# A nanobody against an HTH LytTR-type domain-containing protein

The target, an HTH LytTR-type domain-containing protein, presents a surface where a loop rich in aromatic residues meets a strand and neighboring helices. A nanobody covers this patch with its complementarity-determining regions (CDRs). All structures and outcomes here are computed, with no experimental confirmation.

Target sequence: MKKFNIFLPTKKGKFGTDLKHVLYFESLGDSDYMVLNNDEKIELLMDVDELEQMLWYHGFFRITKNYLINLESVQLIFPGNNPKIVLENGKEIFVPQNRRTELFKSLEVVYQMQETLC

Starting nanobody: EVQLVESGGGLVQPGGSLRLSCAASDYIFSNNAMGWYRQAPGKGREFVAAINIYAQTKYADSVKGRFTISRDNSKNTVYLQMNSLRAEDTAVYYCAAINPDTGRPDYWGQGTQVTVSS

Modelled complex:
Amino acid sequence: MKKFNIFLPTKKGKFGTDLKHVLYFESLGDSDYMVLNNDEKIELLMDVDELEQMLWYHGFFRITKNYLINLESVQLIFPGNNPKIVLENGKEIFVPQNRRTELFKSLEVVYQMQETLC
Amino acid sequence: EVQLVESGGGLVQPGGSLRLSCAASDYIFSNNAMGWYRQAPGKGREFVAAINIYAQTKYADSVKGRFTISRDNSKNTVYLQMNSLRAEDTAVYYCAAINPDTGRPDYWGQGTQVTVSS
Repeated sequence: MKKFNIFLPTKKGKFGTDLKHVLYFESLGDSDYMVLNNDEKIELLMDVDELEQMLWYHGFFRITKNYLINLESVQLIFPGNNPKIVLENGKEIFVPQNRRTELFKSLEVVYQMQETLC
Repeated sequence: EVQLVESGGGLVQPGGSLRLSCAASDYIFSNNAMGWYRQAPGKGREFVAAINIYAQTKYADSVKGRFTISRDNSKNTVYLQMNSLRAEDTAVYYCAAINPDTGRPDYWGQGTQVTVSS
């Protein structure tokens, strides 16, 4: 189990968390948010584009312009004509067709990692 | 103690192709992103491509569409398929194991020469 603590800028100062607690980042209108596995939603002074670059090595995937998800937070996958994923907190995100192949390839790797550990 | 072993370099005409390989120990391969950097004479070492343990890839703009990085976990080997080679691709190519916590290479191979010449 790999721990990685990060400190992200917020209006109230730097917010520290372990990446394993982060489910996804979301861009909503003028603000970007970090959503944790305890359902806390933290407004950030960074945008999703910056976060994507910072977190690429840690298994975060840009699924849409609005969502950067933790691949390890995906609980359910619904393939088919309108594919979607469901995160550990029940959040549903539909998968754009042009992101489908890359996402499912990476999720297959995550599944294999989890199977090896078990 | 830690060894990254590159192969596949050589002399090729413009428009040609080469495939570079880099074998690593299981420990290195399982705990790091893997990447390729290159250094032309009189220049600094520059990023070419990387692949993380989730099989996500990224490329320098100068090689997008021409180079493909891939990994074979069963052989602990990363590959760089280089197509449509140009004179400016001439360099020593280095395999690197990139620390996911810092985003910086911790381990380097000895390098393999790629020369693109008429």

Numbering is sequential along each chain and follows no antibody scheme. Target residues are labelled as such, and all others belong to the nanobody. Each mutant is compared with the baseline, the best design so far, and its mutations carry forward only if it improves on that design.

## The CDR2 loop

The first mutant has valine in place of Ile51, arginine in place of Tyr54 and glutamate in place of Asp101. Ile51 grazes target Trp56, and Asp101 rests on target Phe4. Tyr54 lies against target Gly59, Leu71, Val110 and Met113, with a hydrogen bond to target Glu72 and a backbone hydrogen bond to target Ser106. The mutant is predicted to bind far less favorably. No reliable pose emerges, though charged arginine plausibly suits this largely nonpolar pocket poorly.

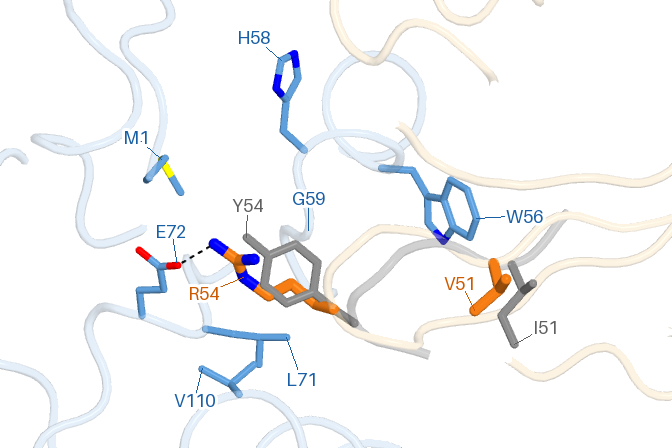
Arginine in place of Tyr54 and valine in place of Ile51 near target Trp56 and Leu71, with old side chains gray, new ones orange and target residues blue. Each close-up shows one of several predicted models, with close polar atoms joined by dashes; the description keeps to bonds found in a majority of the models.

Next, leucines stand in place of Tyr54, Gln56 and Thr57. Gln56 touches target Trp56 and Phe61 and hydrogen-bonds to the backbone of target Phe60, while Thr57 skims target Trp56. The combination seems highly unfavorable to predicted binding. The nanobody's placement becomes uncertain, perhaps because leucine side chains cannot form hydrogen bonds.

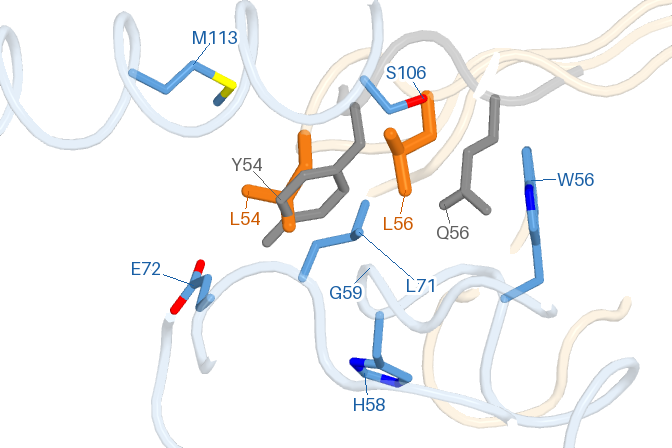
Leucines in place of Tyr54 and Gln56, with target Trp56 and Glu72.

Another mutant puts serine in place of Ala33, tryptophan in place of Asn52 and glutamine in place of Tyr54. Ala33, in CDR1, touches target Tyr57, while Asn52 meets target Trp56 and hydrogen-bonds to its backbone. Predicted binding is much poorer. There is no dependable pose to explain the loss.

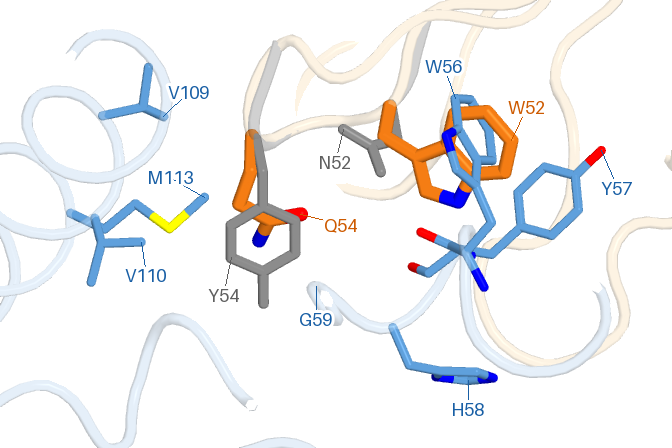
Glutamine in place of Tyr54 and tryptophan in place of Asn52, laid onto the baseline pose near target Trp56 and Val110.

## Around target Phe4, Trp56 and Tyr57

Glutamine in place of Asp101 removes a CDR3 charge beside target Phe4. Calculations indicate little effect on complex formation. Glutamine keeps the contact, suggesting that the charge is dispensable.

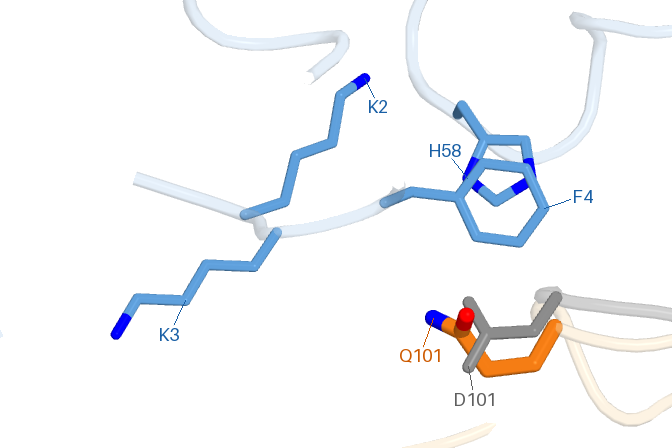
Glutamine in place of Asp101, with target Phe4 and His58.

Serine in place of Thr57 trims a residue that only brushes target Trp56. In the modelled complex, this mutant binds about as favorably as the baseline. The contact stays marginal, so threonine's methyl group probably contributes little.

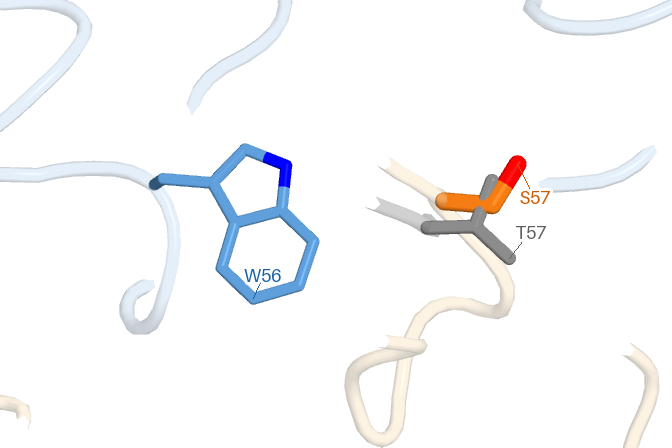
Serine in place of Thr57, with target Trp56.

Threonine in place of Ile98 alters a CDR3 contact with target Tyr57. The mutation appears favorable to predicted binding and enters the baseline. Threonine still touches the ring, and its smaller, more polar side chain may fit better there, although the contacts do not reveal why.

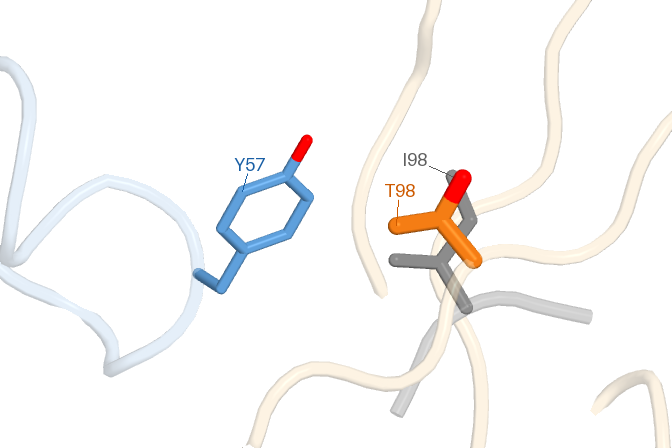
Threonine in place of Ile98, with target Tyr57.

The next mutant carries isoleucine in place of Thr98, tyrosine in place of Asp101 and alanine in place of Pro105. Thr98 meets target Tyr57, Asp101 meets target Phe4, and Pro105 has no lasting partner. Computed binding is poorer, even though Tyr101 adds contact with target His58. Undoing the gain at position 98 is a likely contributor.

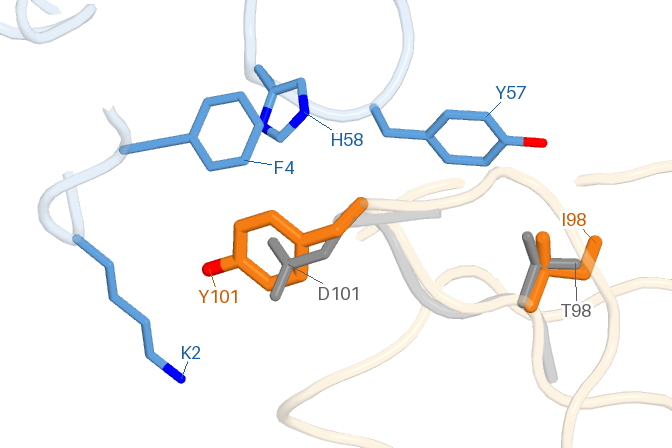
Tyrosine in place of Asp101 and isoleucine in place of Thr98, with target Phe4, Tyr57 and His58.

Glycine in place of Ala33 removes the methyl group lying against target Tyr57. Calculations indicate that this disfavors complex formation. Glycine scarcely reaches the ring, so lost packing may be responsible, along with added backbone flexibility.

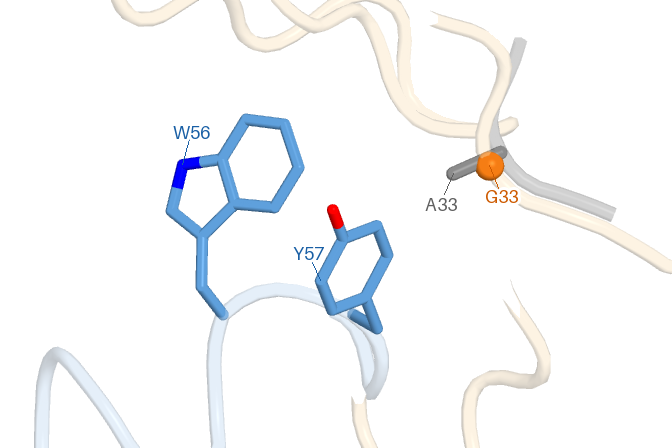
Glycine in place of Ala33, with target Trp56 and Tyr57.

Serine in place of Asn52 shortens the side chain that bonds to the backbone of target Trp56. As modelled, the mutant binds less favorably. Serine still touches that residue but loses the hydrogen bond, probably for lack of reach. Tyr54 also loses a contact it makes with target His58 in the baseline, and a new backbone hydrogen bond from Thr57 to target Glu102 apparently fails to compensate.

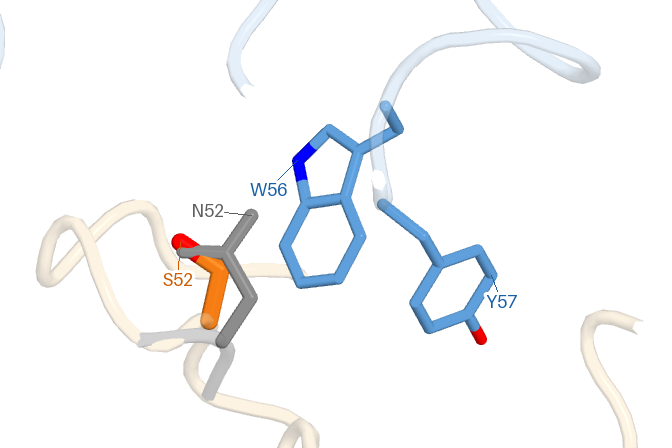
Serine in place of Asn52, with target Trp56 and Tyr57.

## Between the target's loop and helices

Phenylalanine in place of Tyr54, serine in place of Gln56 and tyrosine in place of Asp101 alter the partners of target Glu72, Phe60 and Phe4, respectively. Together they seem strongly unfavorable to predicted binding. Phe54 loses target Glu72 and Met113, Ser56 loses target Phe60 and Phe61, and Tyr101 gains target Lys2 and His58. The missing hydrogen bonds probably matter, but the mutations' effects cannot be separated.

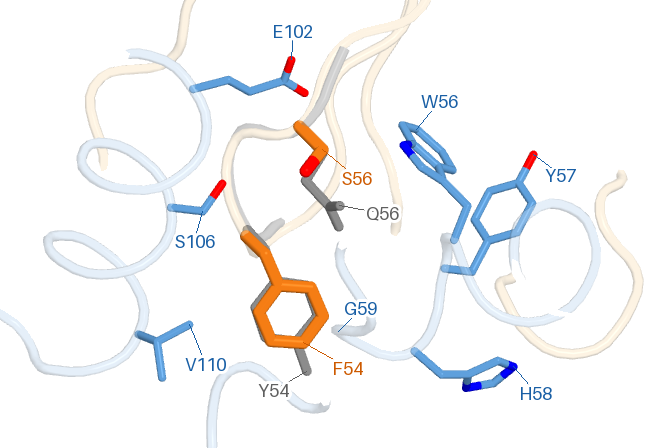
Phenylalanine in place of Tyr54 and serine in place of Gln56, with target Trp56, Gly59 and Val110.

Isoleucine in place of Lys58 changes a CDR2 residue resting on target Trp56. The mutant shows poorer predicted binding. Isoleucine keeps that contact and Ala33 now shares it, so the contacts leave the decline unexplained.

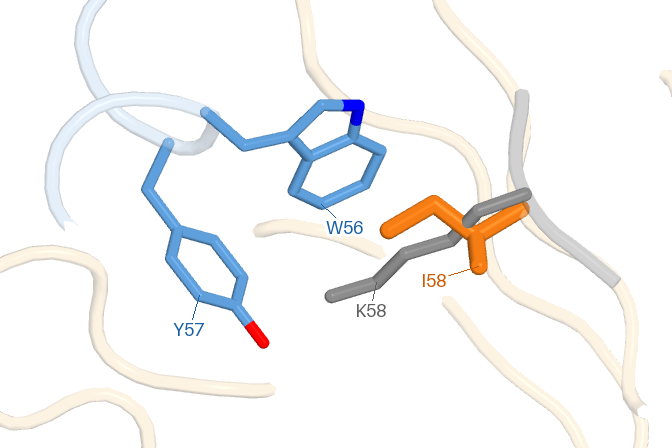
Isoleucine in place of Lys58, with target Trp56 and Tyr57.

Leucine in place of Ala50 comes with valine in place of Tyr54 and glutamine in place of Thr57. Ala50 touches target Trp56, Tyr54 fills its pocket, and Thr57 grazes target Trp56 and Glu102. Calculations indicate that the set greatly disfavors complex formation. Val54 loses target Glu72 and Met113, Ile53 also leaves target Met113, and Gln56 trades its bond to target Phe60 for one to target Glu102. These losses seem to outweigh new contacts, including that of Leu50 with target Tyr57.

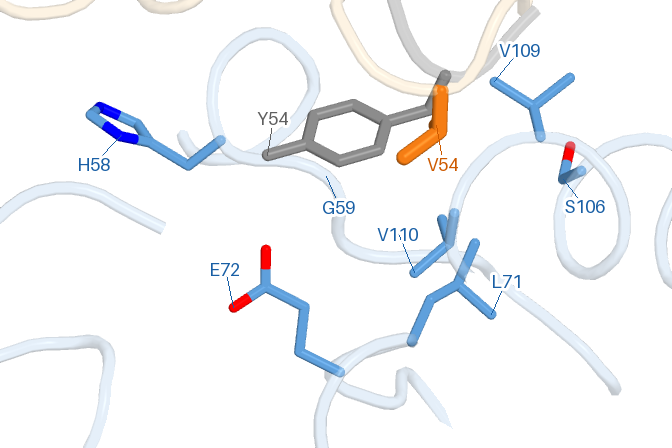
Valine in place of Tyr54, with target Leu71, Glu72 and Val110.

Phenylalanine in place of Tyr54, arginine in place of Gln56 and tryptophan in place of Thr98 change residues that meet target Glu72, Phe60 and Tyr57, respectively. This mutant is expected to bind far less favorably than the baseline. It has no trustworthy pose, so crowding by the larger side chains is only a conjecture.

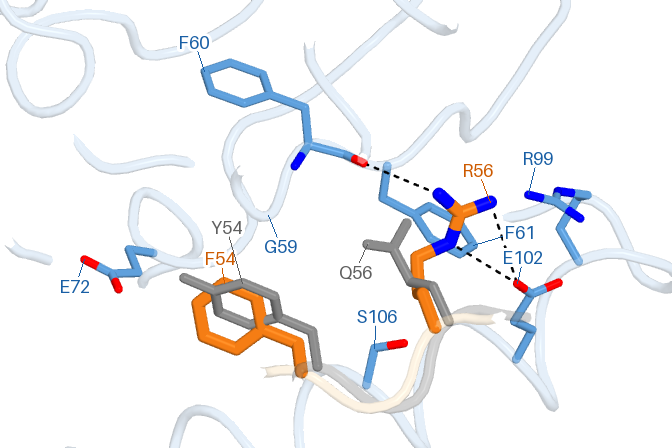
Phenylalanine in place of Tyr54 and arginine in place of Gln56, with target Phe60, Phe61 and Glu72.

Valine in place of Ile53 shortens a side chain touching target Met113. The mutation seems inconsequential for predicted binding. Valine preserves the contact, suggesting that either branched hydrophobic residue suffices.

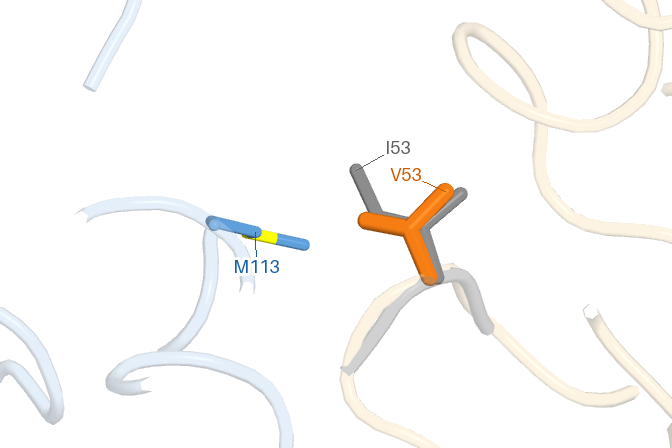
Valine in place of Ile53, with target Met113.

Isoleucine in place of Ala55 accompanies isoleucine in place of Thr98 and glycine in place of Asn99. Ala55 touches target Lys105, Thr98 touches target Tyr57, and Asn99 makes no persistent contact. Computed binding is poorer. Ile55 shifts to target Val109, Ala33 gains target Trp56, and Pro100 loses target Tyr57. The reversion at position 98 may again contribute.

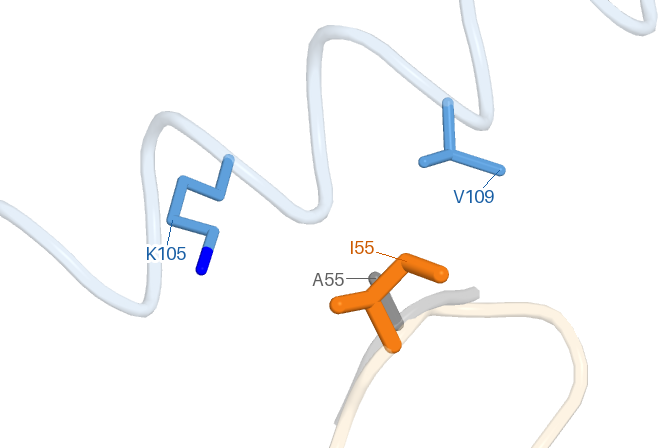
Isoleucine in place of Ala55, with target Lys105 and Val109.

Asparagine in place of Tyr54 changes only the residue in the pocket around target Leu71 and Glu72. Calculations indicate that it strongly disfavors complex formation. Asparagine retains target Leu71, Val110 and Ser106 and bonds to the backbone of target Gly59, but loses target His58, Glu72 and Met113. Ile53 also loses target Met113. The pocket appears to need tyrosine's combination of bulk and a far-reaching hydroxyl.

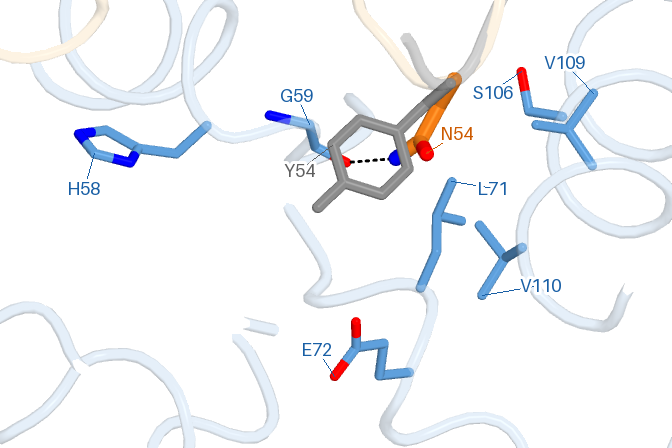
Asparagine in place of Tyr54, with target Gly59, Leu71 and Glu72.

## Around target Lys2 and the aromatic loop

Glutamate in place of Asn31 changes a CDR1 residue that hydrogen-bonds to target Lys2 in the baseline. In the modelled complex, binding is about equally favorable. Glutamate finds no stable partner despite the lysine's opposite charge, suggesting that the original bond is worth little.

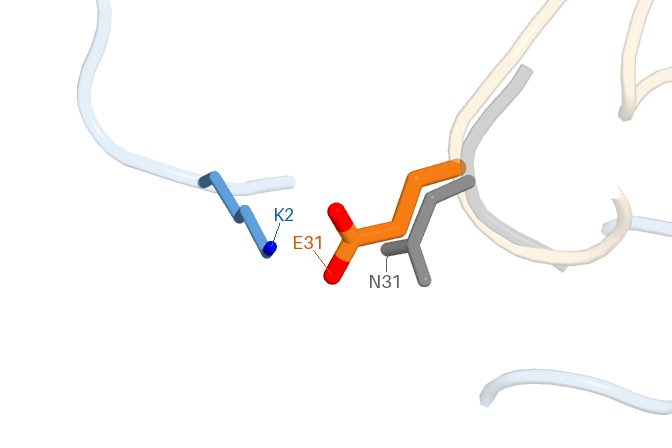
Glutamate in place of Asn31, with target Lys2.

Isoleucine in place of Ala50 is combined with alanine in place of Pro100 and lysine in place of Gly103. Ala50 touches target Trp56, Pro100 rests on target Tyr57 with a backbone hydrogen bond to target His58, and Gly103 only skims target Tyr57. The combination appears favorable to predicted binding and becomes the baseline. Ile50 spans target Trp56 and Tyr57, while Lys103 lies against target Tyr57 and bonds to the backbone of target Met54. Ala100 keeps its packing but loses the hydrogen bond. Fuller enclosure of the target's tyrosine may explain the gain, though no single mutation can be credited.

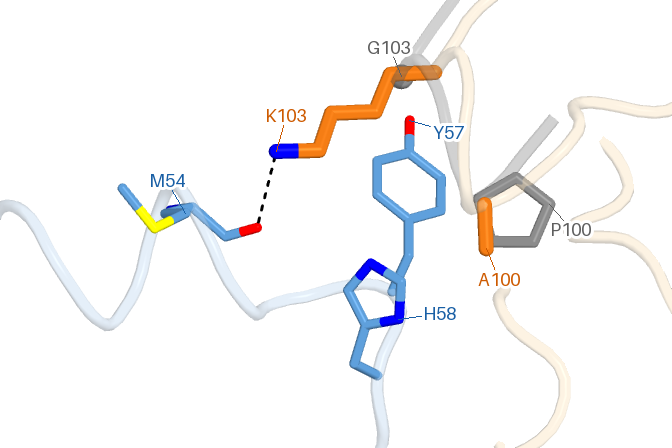
Alanine in place of Pro100 and lysine in place of Gly103, with target Met54, Tyr57 and His58.

## The whole interface

The best design carries Ile50, Thr98, Ala100 and Lys103, and is predicted to bind far better than the starting nanobody, with a confidently modelled interface.

Final sequence: EVQLVESGGGLVQPGGSLRLSCAASDYIFSNNAMGWYRQAPGKGREFVAIINIYAQTKYADSVKGRFTISRDNSKNTVYLQMNSLRAEDTAVYYCAATNADTKRPDYWGQGTQVTVSS

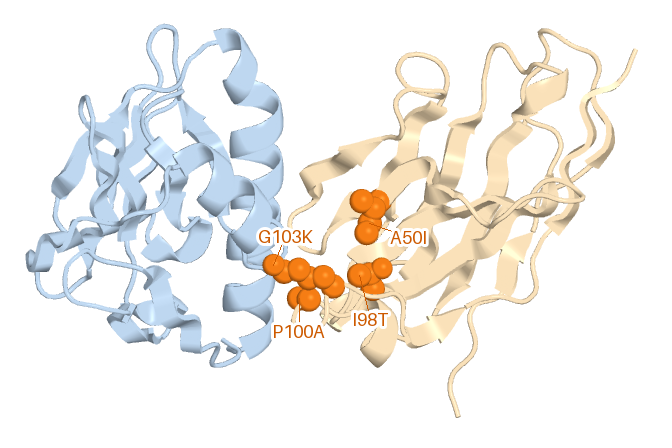
The final complex, with the target pale blue, the nanobody pale orange and side chains that differ from the start as orange spheres.

The predictions favor tyrosine at position 54, where it combines nonpolar packing with a hydrogen bond to target Glu72. They favor Asn52 for reaching the target backbone, and probably Gln56 too, although that residue is never mutated alone. Around target Trp56 and Tyr57, they prefer alanine at 33, lysine at 58, threonine at 98, and Ile50, Ala100 and Lys103 as a set. Positions 31, 53, 57 and 101 tolerate the modest single changes tried.

The changes to avoid are glycine at 33, serine at 52, isoleucine at 58 or 98, and above all replacement of Tyr54, since every mutant lacking it is predicted to bind far worse.